# Reshaping a nanobody against a NodB homology domain-containing protein

Target, NodB homology domain-containing protein: MVLTHDVDTARGVARCEQLMALEQELGFRSSFNFVAYDYHLPPALRNKLVSHGFEVGVHGLEHNRKLYESAESFERHAVQINNYLKEWGAVGFRSPCVYHNFEWLHQLDIIYEASAFDTDPFEPQSDGLKTIFPVQQNKVPGREYVVLPYTLPQDFTMFILFREKDISIWKEKLRWIAEHGGMALLITHPDYMSFDGNIGYDEYPHELYRDLLDHIRTEYEGQYWHQLPQEVACFWNKSMCKL

Starting binder, a nanobody numbered sequentially along the chain: QVQLQESGGGLVQAGGSLRLSCAASERLDDGLVMGWFRQGPGKEREFAAAIVISEGFTYYADSVKGRFTISRDNDKNTVYLQMNSLKPDDTAVYYCAAQDLRPEHPGVEPEHFNYWGQGTQVTVSS

Structure prediction before any mutation:
């Protein structure tokens, strides 16, 4: 079970500590992926997350598709992304808007990336990874990385785009993943989580996420391995272990 | 400026199947949501199915869930609607639609969709 968060705006930055506290209360840890240019990311926040056993990752320079416009665009941006990876002590990448190019990603100083979705027998698409397990990318020696597919639909897709009122879709897919022994990896966004009871047009009550965490903790007790993305990458390929 | 062209409509007996296609005039952008709407006789246009192009995630109205399947082929710039176990109540004009996922107002109501096809008639005889 892998929990990840994309922080797309300053509103999301402002909610990271509340989201961390919620997960700590329920015995979970997660990764927070930040965009370098679109808002101010206080170093104190990054340090606080890490000091409490959470992971920090890079979510690109800007939250748009410019990174993937061309091979030349990717190459230019990769230099700056690698600088932020080093500055933040991060080893993982989540592409903006979940775009991906497995060949170009070898240019990043990462041990994993987590931007591709699975494909399961209920949603067969030609461009899915067709797996609920990590995938090793070994084409460039010395620049290997692990692909960690997300296997649950994102909170934005469920609650903001499609206006789902409960977590039944998450529960159904999680049950299927558990029956097949796969990796349950989730993307959520503190940007869309309301912690104060005021639910804007582009928000959902954080209790929906709490309900999922409670469901995992109670219904699957003793049946799952809960790890950070970097720890899963290390397990899958021992050469990816952080020293 | 995306133009959408539906095909595959026609007359079919109840319990039959039909496959609709929607060809886009431009490459399917990973920032798009594509979907199918339908308008029955004397009814308002209603949502049937959608696919989030970047994720491949599919979503269905309750009335078609389990019977209809939406899919995509990005190499052909095409979205499909496989309709199985058709009922007379499925008789409608079916419209392909697309929206840009840069939403100030996200959702799957007709007002959220920027691009529309001309529609294709599906008639299910009893």
């Amino acid at each position: 079970m892998v929990l990840t968060h994309d922080v797309d705006t300053a509103r999301g930055v402002a909610r990271c500590e509340q989201l961390m506290a919620l997960e700590q209360e329920l015995g979970f840890r997660s990764s927070f992926n930040f965009v370098a240019y679109d808002y101010h990311l206080p170093p104190a926040l990054r340090n606080k997350l890490v000091s409490h056993g959470f992971e920090v990752g890079v979510h690109g320079l800007e939250h748009n598709r410019k990174l993937y416009e061309s091979a030349e665009s990717f190459e230019r941006h990769a230099v700056q992304i690698n600088n932020y990876l080093k500055e933040w002590g991060a080893v993982g990448f989540r592409s903006p808007c979940v775009y991906h190019n497995f060949e170009w990603l070898h240019q990043l100083d990462i041990i994993y990336e987590a931007s591709a979705f699975d494909t399961d027998p209920f949603e067969p698409q030609s461009d899915g990874l067709k797996t609920i397990f990590p995938v090793q990318q070994n084409k460039v020696p010395g620049r290997e990385y692990v692909v960690l597919p997300y296997t649950l639909p994102q909170d934005f897709t469920m609650f903001i785009l499609f206006r789902e009122k409960d977590i039944s879709i998450w529960k159904e897919k999680l049950r299927w993943i558990a029956e097949h022994g796969g990796m349950a990896l989730l993307i959520t966004h503190p940007d869309y989580m309301s912690f104060d009871g005021n639910i804007g047009y582009d928000e959902y009550p954080h209790e929906l996420y709490r309900d999922l965490l409670d469901h995992i903790r109670t219904e699957y007790e003793g049946q799952y391995w809960h790890q950070l993305p970097q720890e899963v990458a290390c397990f899958w390929n021992k050469s990816m272990c952080k020293l | 400026q995306v133009q959408l062209q539906e095909s595959g409509g026609g007359l079919v007996q109840a319990g039959g199947s039909l496959r609709l296609s929607c060809a886009a005039s431009e490459r399917l952008d990973d920032g798009l949501v594509m979907g199918w709407f339908r308008q029955g006789p004397g009814k308002e246009r209603e949502f049937a199915a959608a696919i989030v192009i970047s994720e491949g995630f599919t979503y269905y109205a309750d009335s078609v869930k389990g019977r209809f399947t939406i899919s995509r082929d990005n190499d052909k710039n095409t979205v499909y609607l496989q309709m199985n176990s058709l009922k007379p109540d499925d008789t409608a004009v079916y419209y392909c639609a697309a929206q840009d996922l840069r939403p100030e107002h996200p959702g799957v109501e007709p007002e959220h969709f920027n691009y529309w096809g001309q529609g294709t008639q599906v008639t299910v005889s009893s």

The structures and the effects on binding described here are all computed inferences; none has been measured at the bench.

## Trial 1: glycine 56 to tyrosine, phenylalanine 57 to glycine

Both mutations fall in the binder's second CDR loop. Gly56 only grazes the target's Phe117 and Gln125, while Phe57 lies against the target's Pro153, Thr157 and Phe162. With the aromatic ring shifted one place along, the modelled interface deteriorates sharply, and the starting design remains the template. The model finds no trustworthy placement for the variant, so new contacts cannot be read. Losing the nonpolar ring at 57 probably hurts, though the two mutations are not separated.

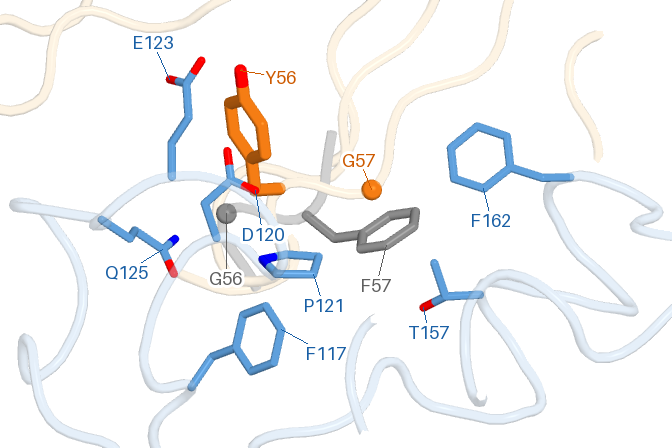
Glycine 56 to tyrosine and phenylalanine 57 to glycine, with old side chains gray, new ones orange, and target residues including Phe117, Thr157 and Phe162 blue. Each close-up shows one of several predicted models, with close polar atoms joined by dashes; the text follows the consensus of the predictions, so the two can differ.

## Trial 2: histidine 112 to asparagine

His112, late in the third CDR loop, makes only slight contact with the target's Tyr201. Replacing it with asparagine improves the modelled interface, and the variant becomes the template. Yet Asn112 holds no lasting contact with the target, and the binder's Leu101 loses its packing against the target's Phe156. The contacts do not explain the gain.

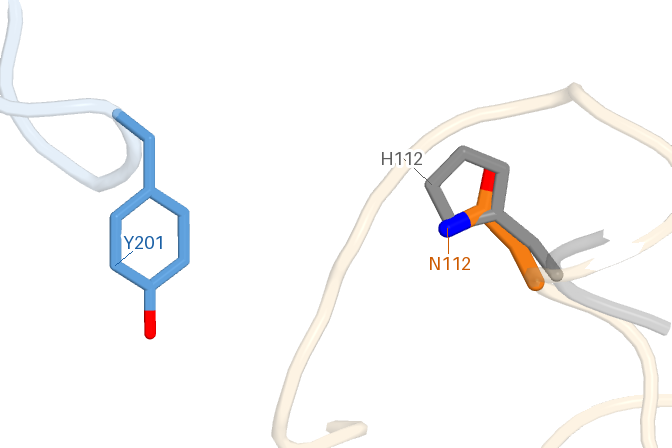
Histidine 112 to asparagine, near the target's Tyr201.

## Trial 3: tyrosine 59 to phenylalanine, leucine 101 to glutamine, arginine 102 to glutamate

Tyr59, in the second CDR loop, packs against the target's Phe162 and Glu164 and hydrogen-bonds to Glu164. In the third loop, Leu101 lightly meets the target's Phe156 and Leu161, and Arg102 lies against Phe156. Together the three mutations make the modelled interface much worse, so the template is kept. No reliable pose emerges to show new contacts. Phenylalanine cannot replace the hydrogen bond of the tyrosine hydroxyl, which may contribute, but the blame cannot be divided among the three.

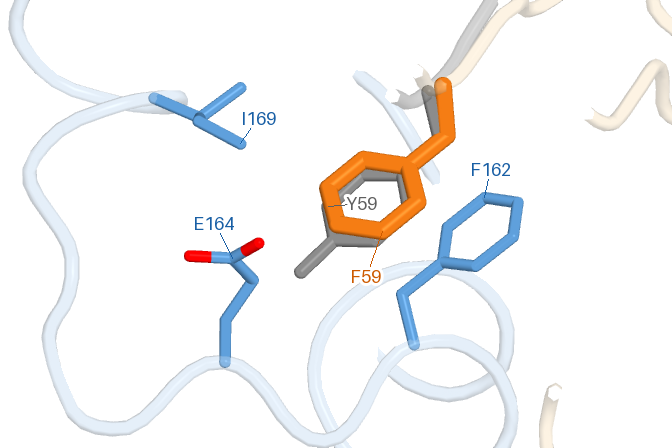
Tyrosine 59 to phenylalanine, beside the target's Phe162, Glu164 and Ile169.

## Trial 4: aspartate 29 to phenylalanine, serine 54 to valine, arginine 102 to tyrosine

Asp29, in the first CDR loop, forms a salt bridge with the target's Arg65. Ser54, in the second, skims the target's Val98 and Phe117, and Arg102 rests on Phe156. The modelled interface is essentially unchanged by the trio, and the template stays.

Phe29 finds no stable partner, but the binder's Glu26 now pairs with Arg65. Val54 packs against Val98, and Tyr102 reaches the target's His63, Cys97, Gln154 and Phe156, with a hydrogen bond to Gln154. Meanwhile the binder's Tyr59 loses its hydrogen bond to Glu164. Gains and losses may roughly cancel.

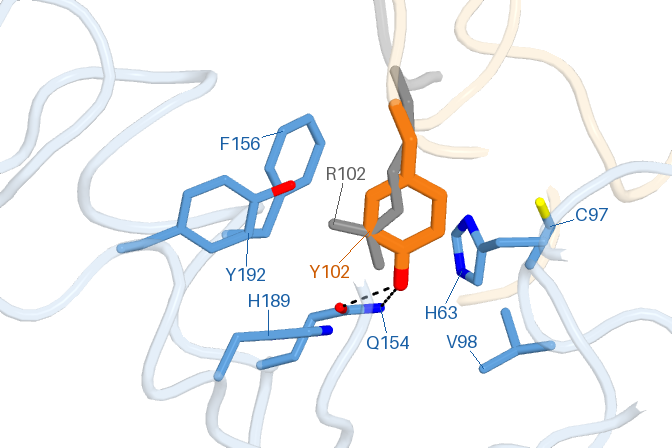
Arginine 102 to tyrosine, among target residues including His63, Cys97, Gln154 and Phe156.

## Trial 5: aspartate 29 to serine, glutamate 104 to proline, histidine 105 to arginine

Asp29 again starts out paired with the target's Arg65, while Glu104 and His105, in the third CDR loop, each make faint contact with the target's Tyr201. This combination sharply worsens the modelled interface and is dropped.

Ser29 keeps a hydrogen bond to Arg65, Pro104 packs against Phe156, and Arg105 merely brushes Leu161. Serine has no negative charge to offer Arg65, a possible part of the loss, although three mutations arrived together.

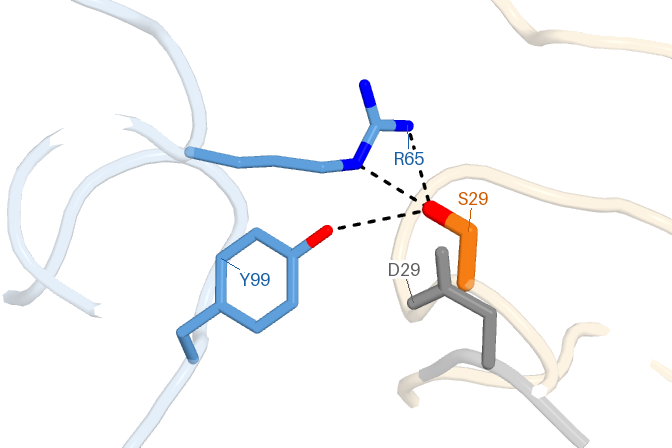
Aspartate 29 to serine, facing the target's Arg65 and Tyr99.

## Trial 6: valine 108 to isoleucine

Val108 sits in the third CDR loop and packs against the target's Phe162. Extending it to isoleucine leaves the modelled interface about where it was, and the template does not change. Ile108 keeps the same contact, while the binder's Tyr60 gains packing against the target's Glu123. Both side chains are nonpolar and branched, which may be why the swap is so well tolerated.

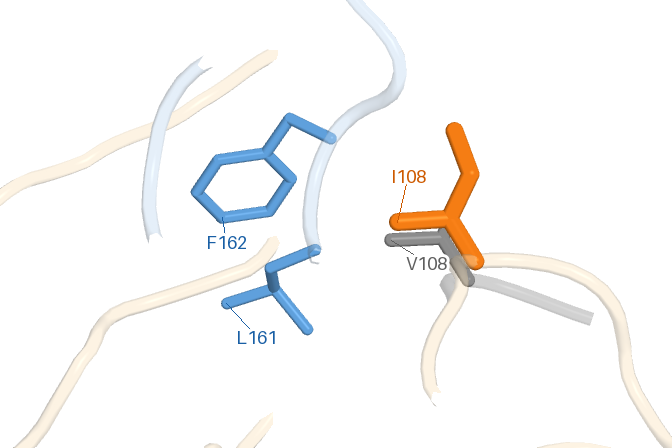
Valine 108 to isoleucine, against the target's Leu161 and Phe162.

## Trial 7: glycine 31 to aspartate, histidine 105 to lysine

Gly31, in the first CDR loop, lightly touches the target's Tyr99, and His105 does the same with Tyr201. The pair of mutations makes the modelled interface worse, so the template is retained. On paper the new contacts look attractive: Asp31 forms a salt bridge with the target's Arg65 and a hydrogen bond to Tyr99, while Lys105 still only grazes Tyr201. Nothing in these contacts accounts for the decline.

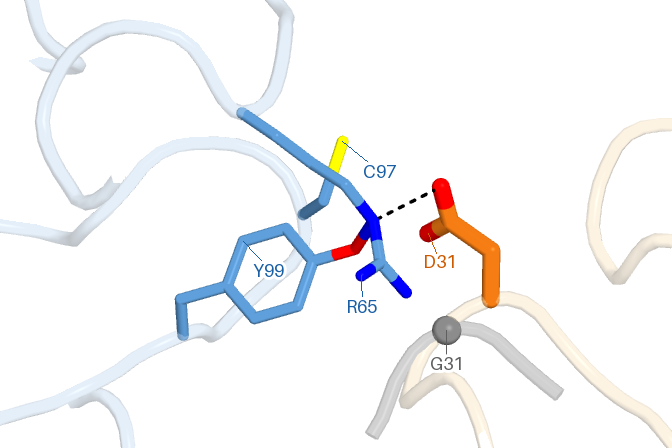
Glycine 31 to aspartate, near the target's Arg65, Cys97 and Tyr99.

## Trial 8: arginine 102 to tryptophan

Arg102, tested here alone, packs against the target's Phe156. Tryptophan in its place worsens the modelled interface, and the template holds. Trp102 still covers Phe156 and adds Cys97, and the binder's Pro106 gains packing against the target's Leu161. With contacts kept or added, the cause is not visible; a large aromatic surface is evidently not enough here.

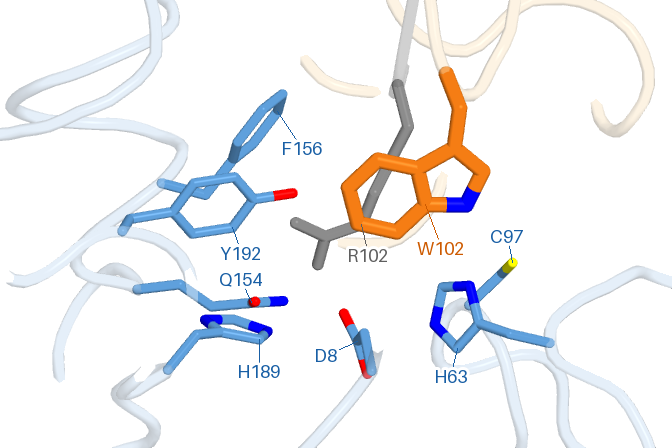
Arginine 102 to tryptophan, among target residues including Cys97, Gln154 and Phe156.

## Trial 9: valine 52 to serine, serine 54 to methionine

Both positions are in the second CDR loop. Val52 packs against the target's Phe162, and Ser54 skims Val98 and Phe117. The modelled interface deteriorates greatly, and neither mutation is carried forward. Ser52 now barely meets Phe162, while Met54 settles against the target's Tyr99. The small, polar serine probably serves Phe162 less well than valine does, though methionine's share is unknown.

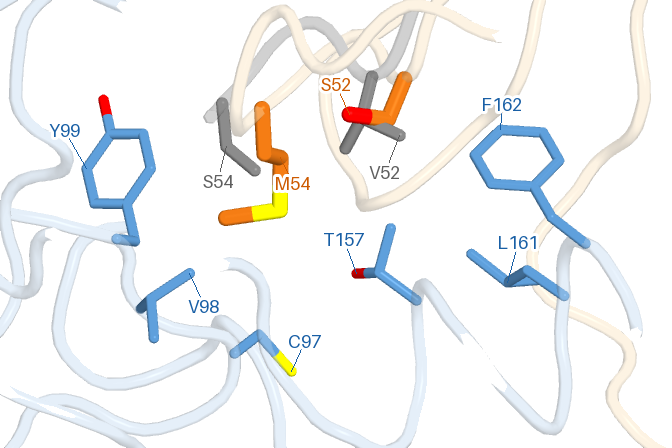
Valine 52 to serine and serine 54 to methionine, near target residues including Val98, Tyr99 and Phe162.

## Trial 10: glutamate 55 to serine, leucine 101 to glutamine

Glu55, in the second CDR loop, packs against the target's Phe117, Tyr150 and Gln154 and hydrogen-bonds to Gln154 and Thr157. Leu101 makes light contact with Phe156 and Leu161. The result is a far poorer modelled interface, and the template stands. The variant has no dependable pose, so its contacts are unknown. Serine is shorter than glutamate and uncharged, so it may be unable to replace that network; the glutamine at 101 clouds the reading.

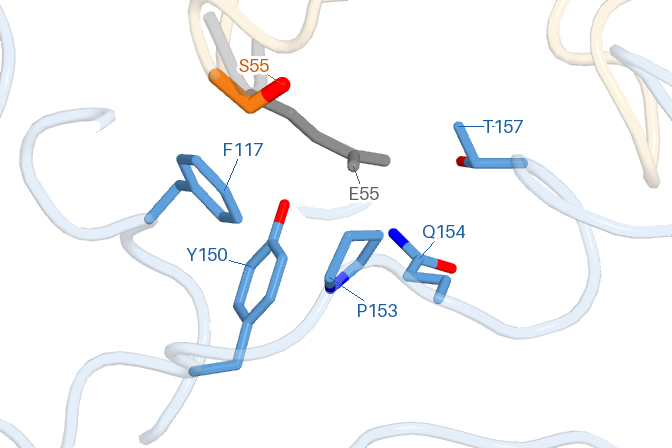
Glutamate 55 to serine, laid onto the earlier design's pose, with the target's Phe117, Tyr150, Gln154 and Thr157.

## Trial 11: glycine 31 to aspartate, glutamate 104 to glycine, histidine 105 to lysine

Gly31 touches the target's Tyr99 lightly, as Glu104 and His105 do Tyr201. This time the modelled interface improves, and the triple variant becomes the template.

Asp31 hydrogen-bonds to Tyr99, Lys105 packs against Tyr201, and Gly104 has no lasting contact. Elsewhere in the binder, Leu101 and Pro106 pack against Phe156, and the backbone of Arg72 hydrogen-bonds to the target's Gln125. Trial 7 carried the same changes at 31 and 105 without the one at 104, so removing Glu104's side chain appears to be what turns this combination favorable.

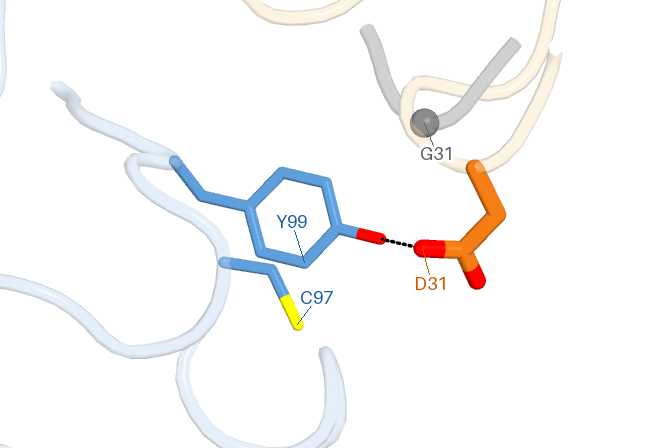
Glycine 31 to aspartate, beside the target's Cys97 and Tyr99.

## Trial 12: glycine 107 to asparagine

Gly107, in the third CDR loop, just touches the target's Leu161. Asparagine here causes a severe deterioration of the modelled interface, and the template is unchanged. The model offers no convincing pose from which to read contacts. Asparagine adds both bulk and polarity next to a nonpolar leucine, which may be poorly accommodated.

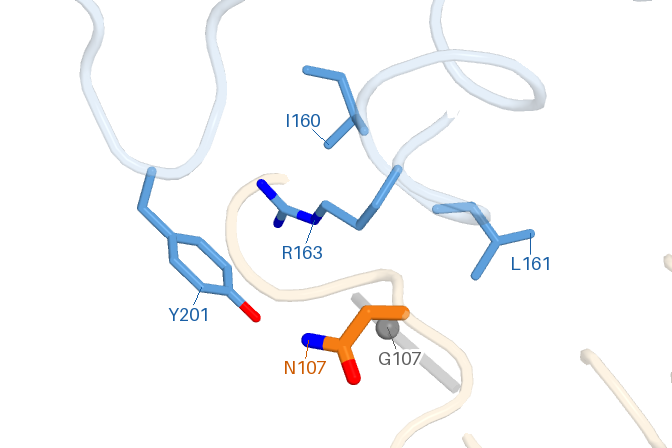
Glycine 107 to asparagine, laid onto the earlier design's pose, near the target's Ile160, Leu161, Arg163 and Tyr201.

## Trial 13: lysine 105 to arginine

Lys105, now part of the template, packs against the target's Tyr201. Changing it to arginine makes no real difference to the modelled interface, and lysine is kept. Arg105 covers the same tyrosine, and the binder's Phe57 gains packing against the target's Phe117. Both side chains are long and positively charged, which plausibly makes them interchangeable here.

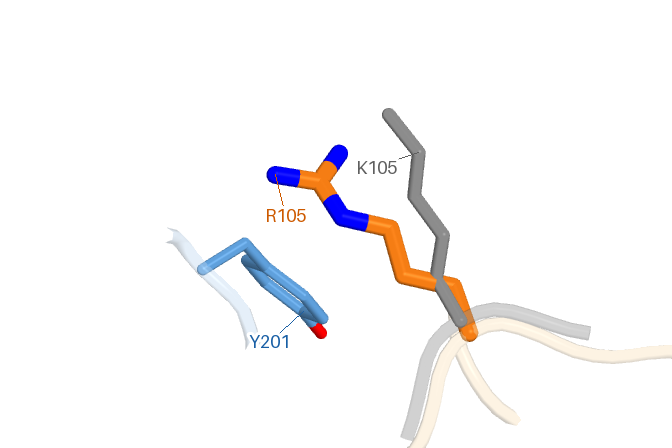
Lysine 105 to arginine, against the target's Tyr201.

## Trial 14: serine 54 to isoleucine, valine 108 to isoleucine

Ser54 lightly meets the target's Val98, Phe117 and Tyr150, while Val108 packs against Phe162. With both isoleucines in place the modelled interface improves, and this variant becomes the template.

Ile54 packs against Val98 and Tyr99, and Ile108 stays on Phe162. The binder's Phe57 gains Phe117 but gives up Ile169. Since the change at 108 was neutral alone in trial 6, on an earlier template, the added nonpolar surface at 54 is the likelier source of the gain.

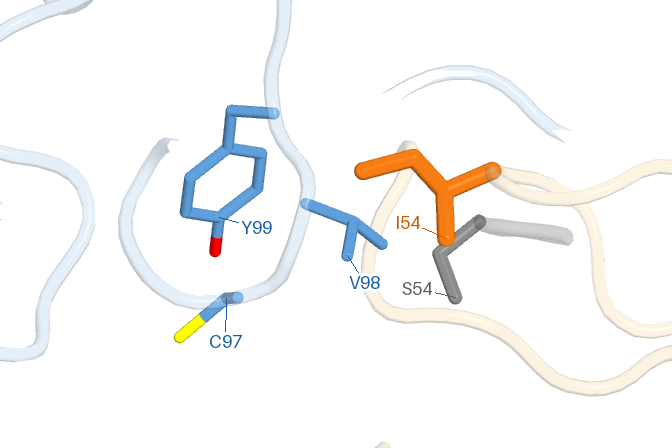
Serine 54 to isoleucine, near the target's Cys97, Val98 and Tyr99.

## Trial 15: proline 106 to tyrosine

Pro106, in the third CDR loop, packs against the target's Phe156, Ile160 and Leu161, and its backbone hydrogen-bonds to Arg163 and Tyr201. Tyrosine worsens the modelled interface, and proline is kept. Tyr106 retains the packing and the backbone bond to Tyr201, but the one to Arg163 disappears, as does a hydrogen bond between the binder's Asn112 and Tyr201. These lost polar contacts may explain the decline.

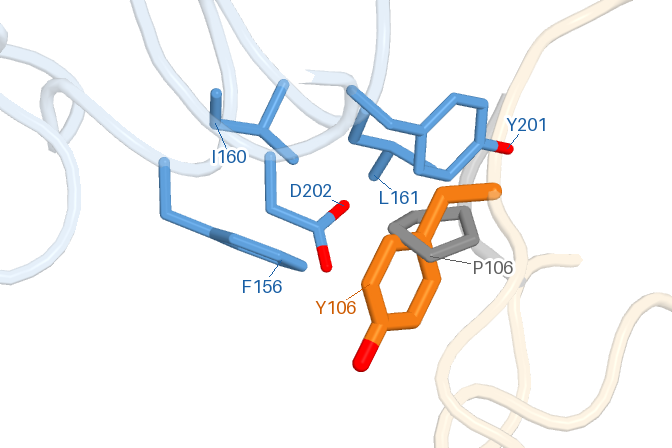
Proline 106 to tyrosine, among target residues including Phe156, Ile160, Leu161 and Tyr201.

## Trial 16: aspartate 31 to tryptophan, leucine 101 to asparagine

Asp31 forms a salt bridge with the target's Arg65 and both hydrogen-bonds to and packs against Tyr99. Leu101 packs against Phe156. Swapping both makes the modelled interface worse, and the template remains.

Trp31 has no steady contact, whereas Asn101 hydrogen-bonds to Tyr99. The binder's Asp30 also loses its packing on Tyr99. An uncharged tryptophan cannot pair with Arg65, a likely contributor, though the change at 101 is not isolated.

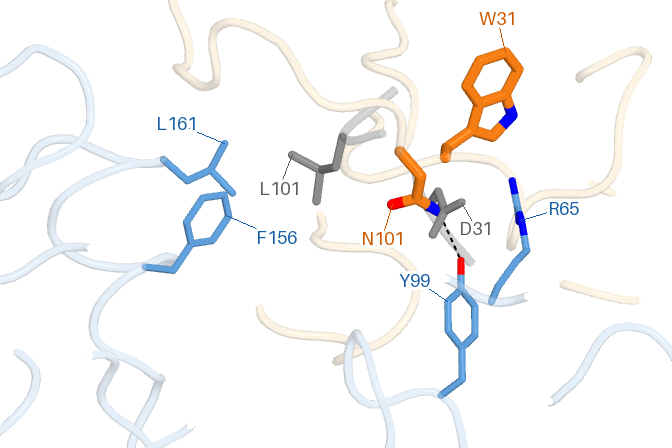
Aspartate 31 to tryptophan and leucine 101 to asparagine, near the target's Arg65, Tyr99, Phe156 and Leu161.

## Trial 17: isoleucine 54 to valine

Ile54 packs against the target's Val98 and Tyr99. Trimming it to valine leaves the modelled interface practically level, so the template keeps isoleucine. Val54 holds the same two neighbors, suggesting that a branched nonpolar side chain matters more here than its exact length.

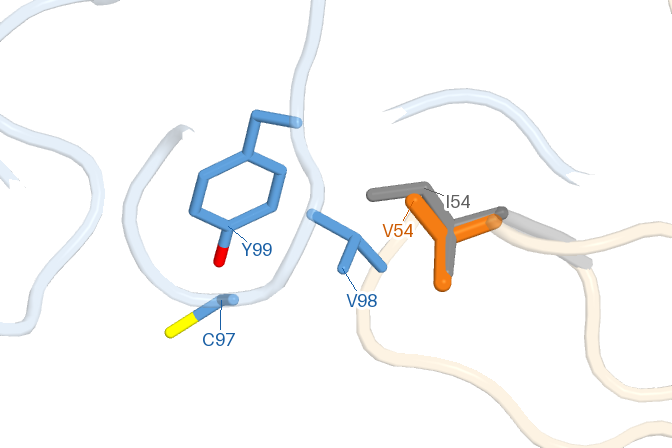
Isoleucine 54 to valine, beside the target's Cys97, Val98 and Tyr99.

## The overall best design

The best design is the template set in trial 14. It carries Asp31, Ile54, Gly104, Lys105, Ile108 and Asn112, and its modelled interface is far better than that of the starting binder.

Final binder: QVQLQESGGGLVQAGGSLRLSCAASERLDDDLVMGWFRQGPGKEREFAAAIVIIEGFTYYADSVKGRFTISRDNDKNTVYLQMNSLKPDDTAVYYCAAQDLRPGKPGIEPENFNYWGQGTQVTVSS

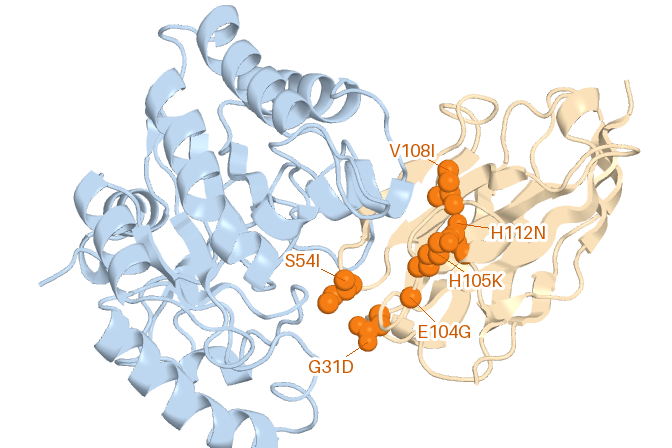
The whole final complex, with the target pale blue, the binder pale orange, and side chains that differ from the start shown as orange spheres.

## What this target wants from a binder

The predictions favor a nonpolar cluster around the target's Phe162, supplied by the binder's Ala50, Val52, Phe57, Tyr59 and Ile108. At 108, valine serves about as well as isoleucine. Serine at 52 and glycine at 57 appear in strongly unfavorable combinations, so keeping the nonpolar side chains there is the safer choice. Position 54 suits isoleucine or valine, facing Val98 and Tyr99.

Around this cluster, polar partners matter. Acidic residues at 29 and 31 suit the target's Arg65, although the benefit of Asp31 depended on its companions, and one set lacking Asp29 held level. Glu55 and Tyr59 are best left alone, since their hydrogen bonds accompany packing and their replacements came in sets that fared badly. In the framework, Arg72 and Asn74 engage the target's Asp127.

In the third CDR loop, the predictions favor proline at 106, glycine at 107 and a long, positively charged residue at 105, against Tyr201. Glycine at 104 helps alongside Asp31 and Lys105. Leucine at 101 looks worth keeping for Phe156, but its polar replacements were never tested alone. Asparagine at 112 is favored for reasons the contacts leave unclear.

What to avoid, on these predictions, is tryptophan at 102, any added side chain like asparagine's at 107, and the assumption that more contacts mean a better interface: trials 7 and 8 both gained contacts and still came out worse.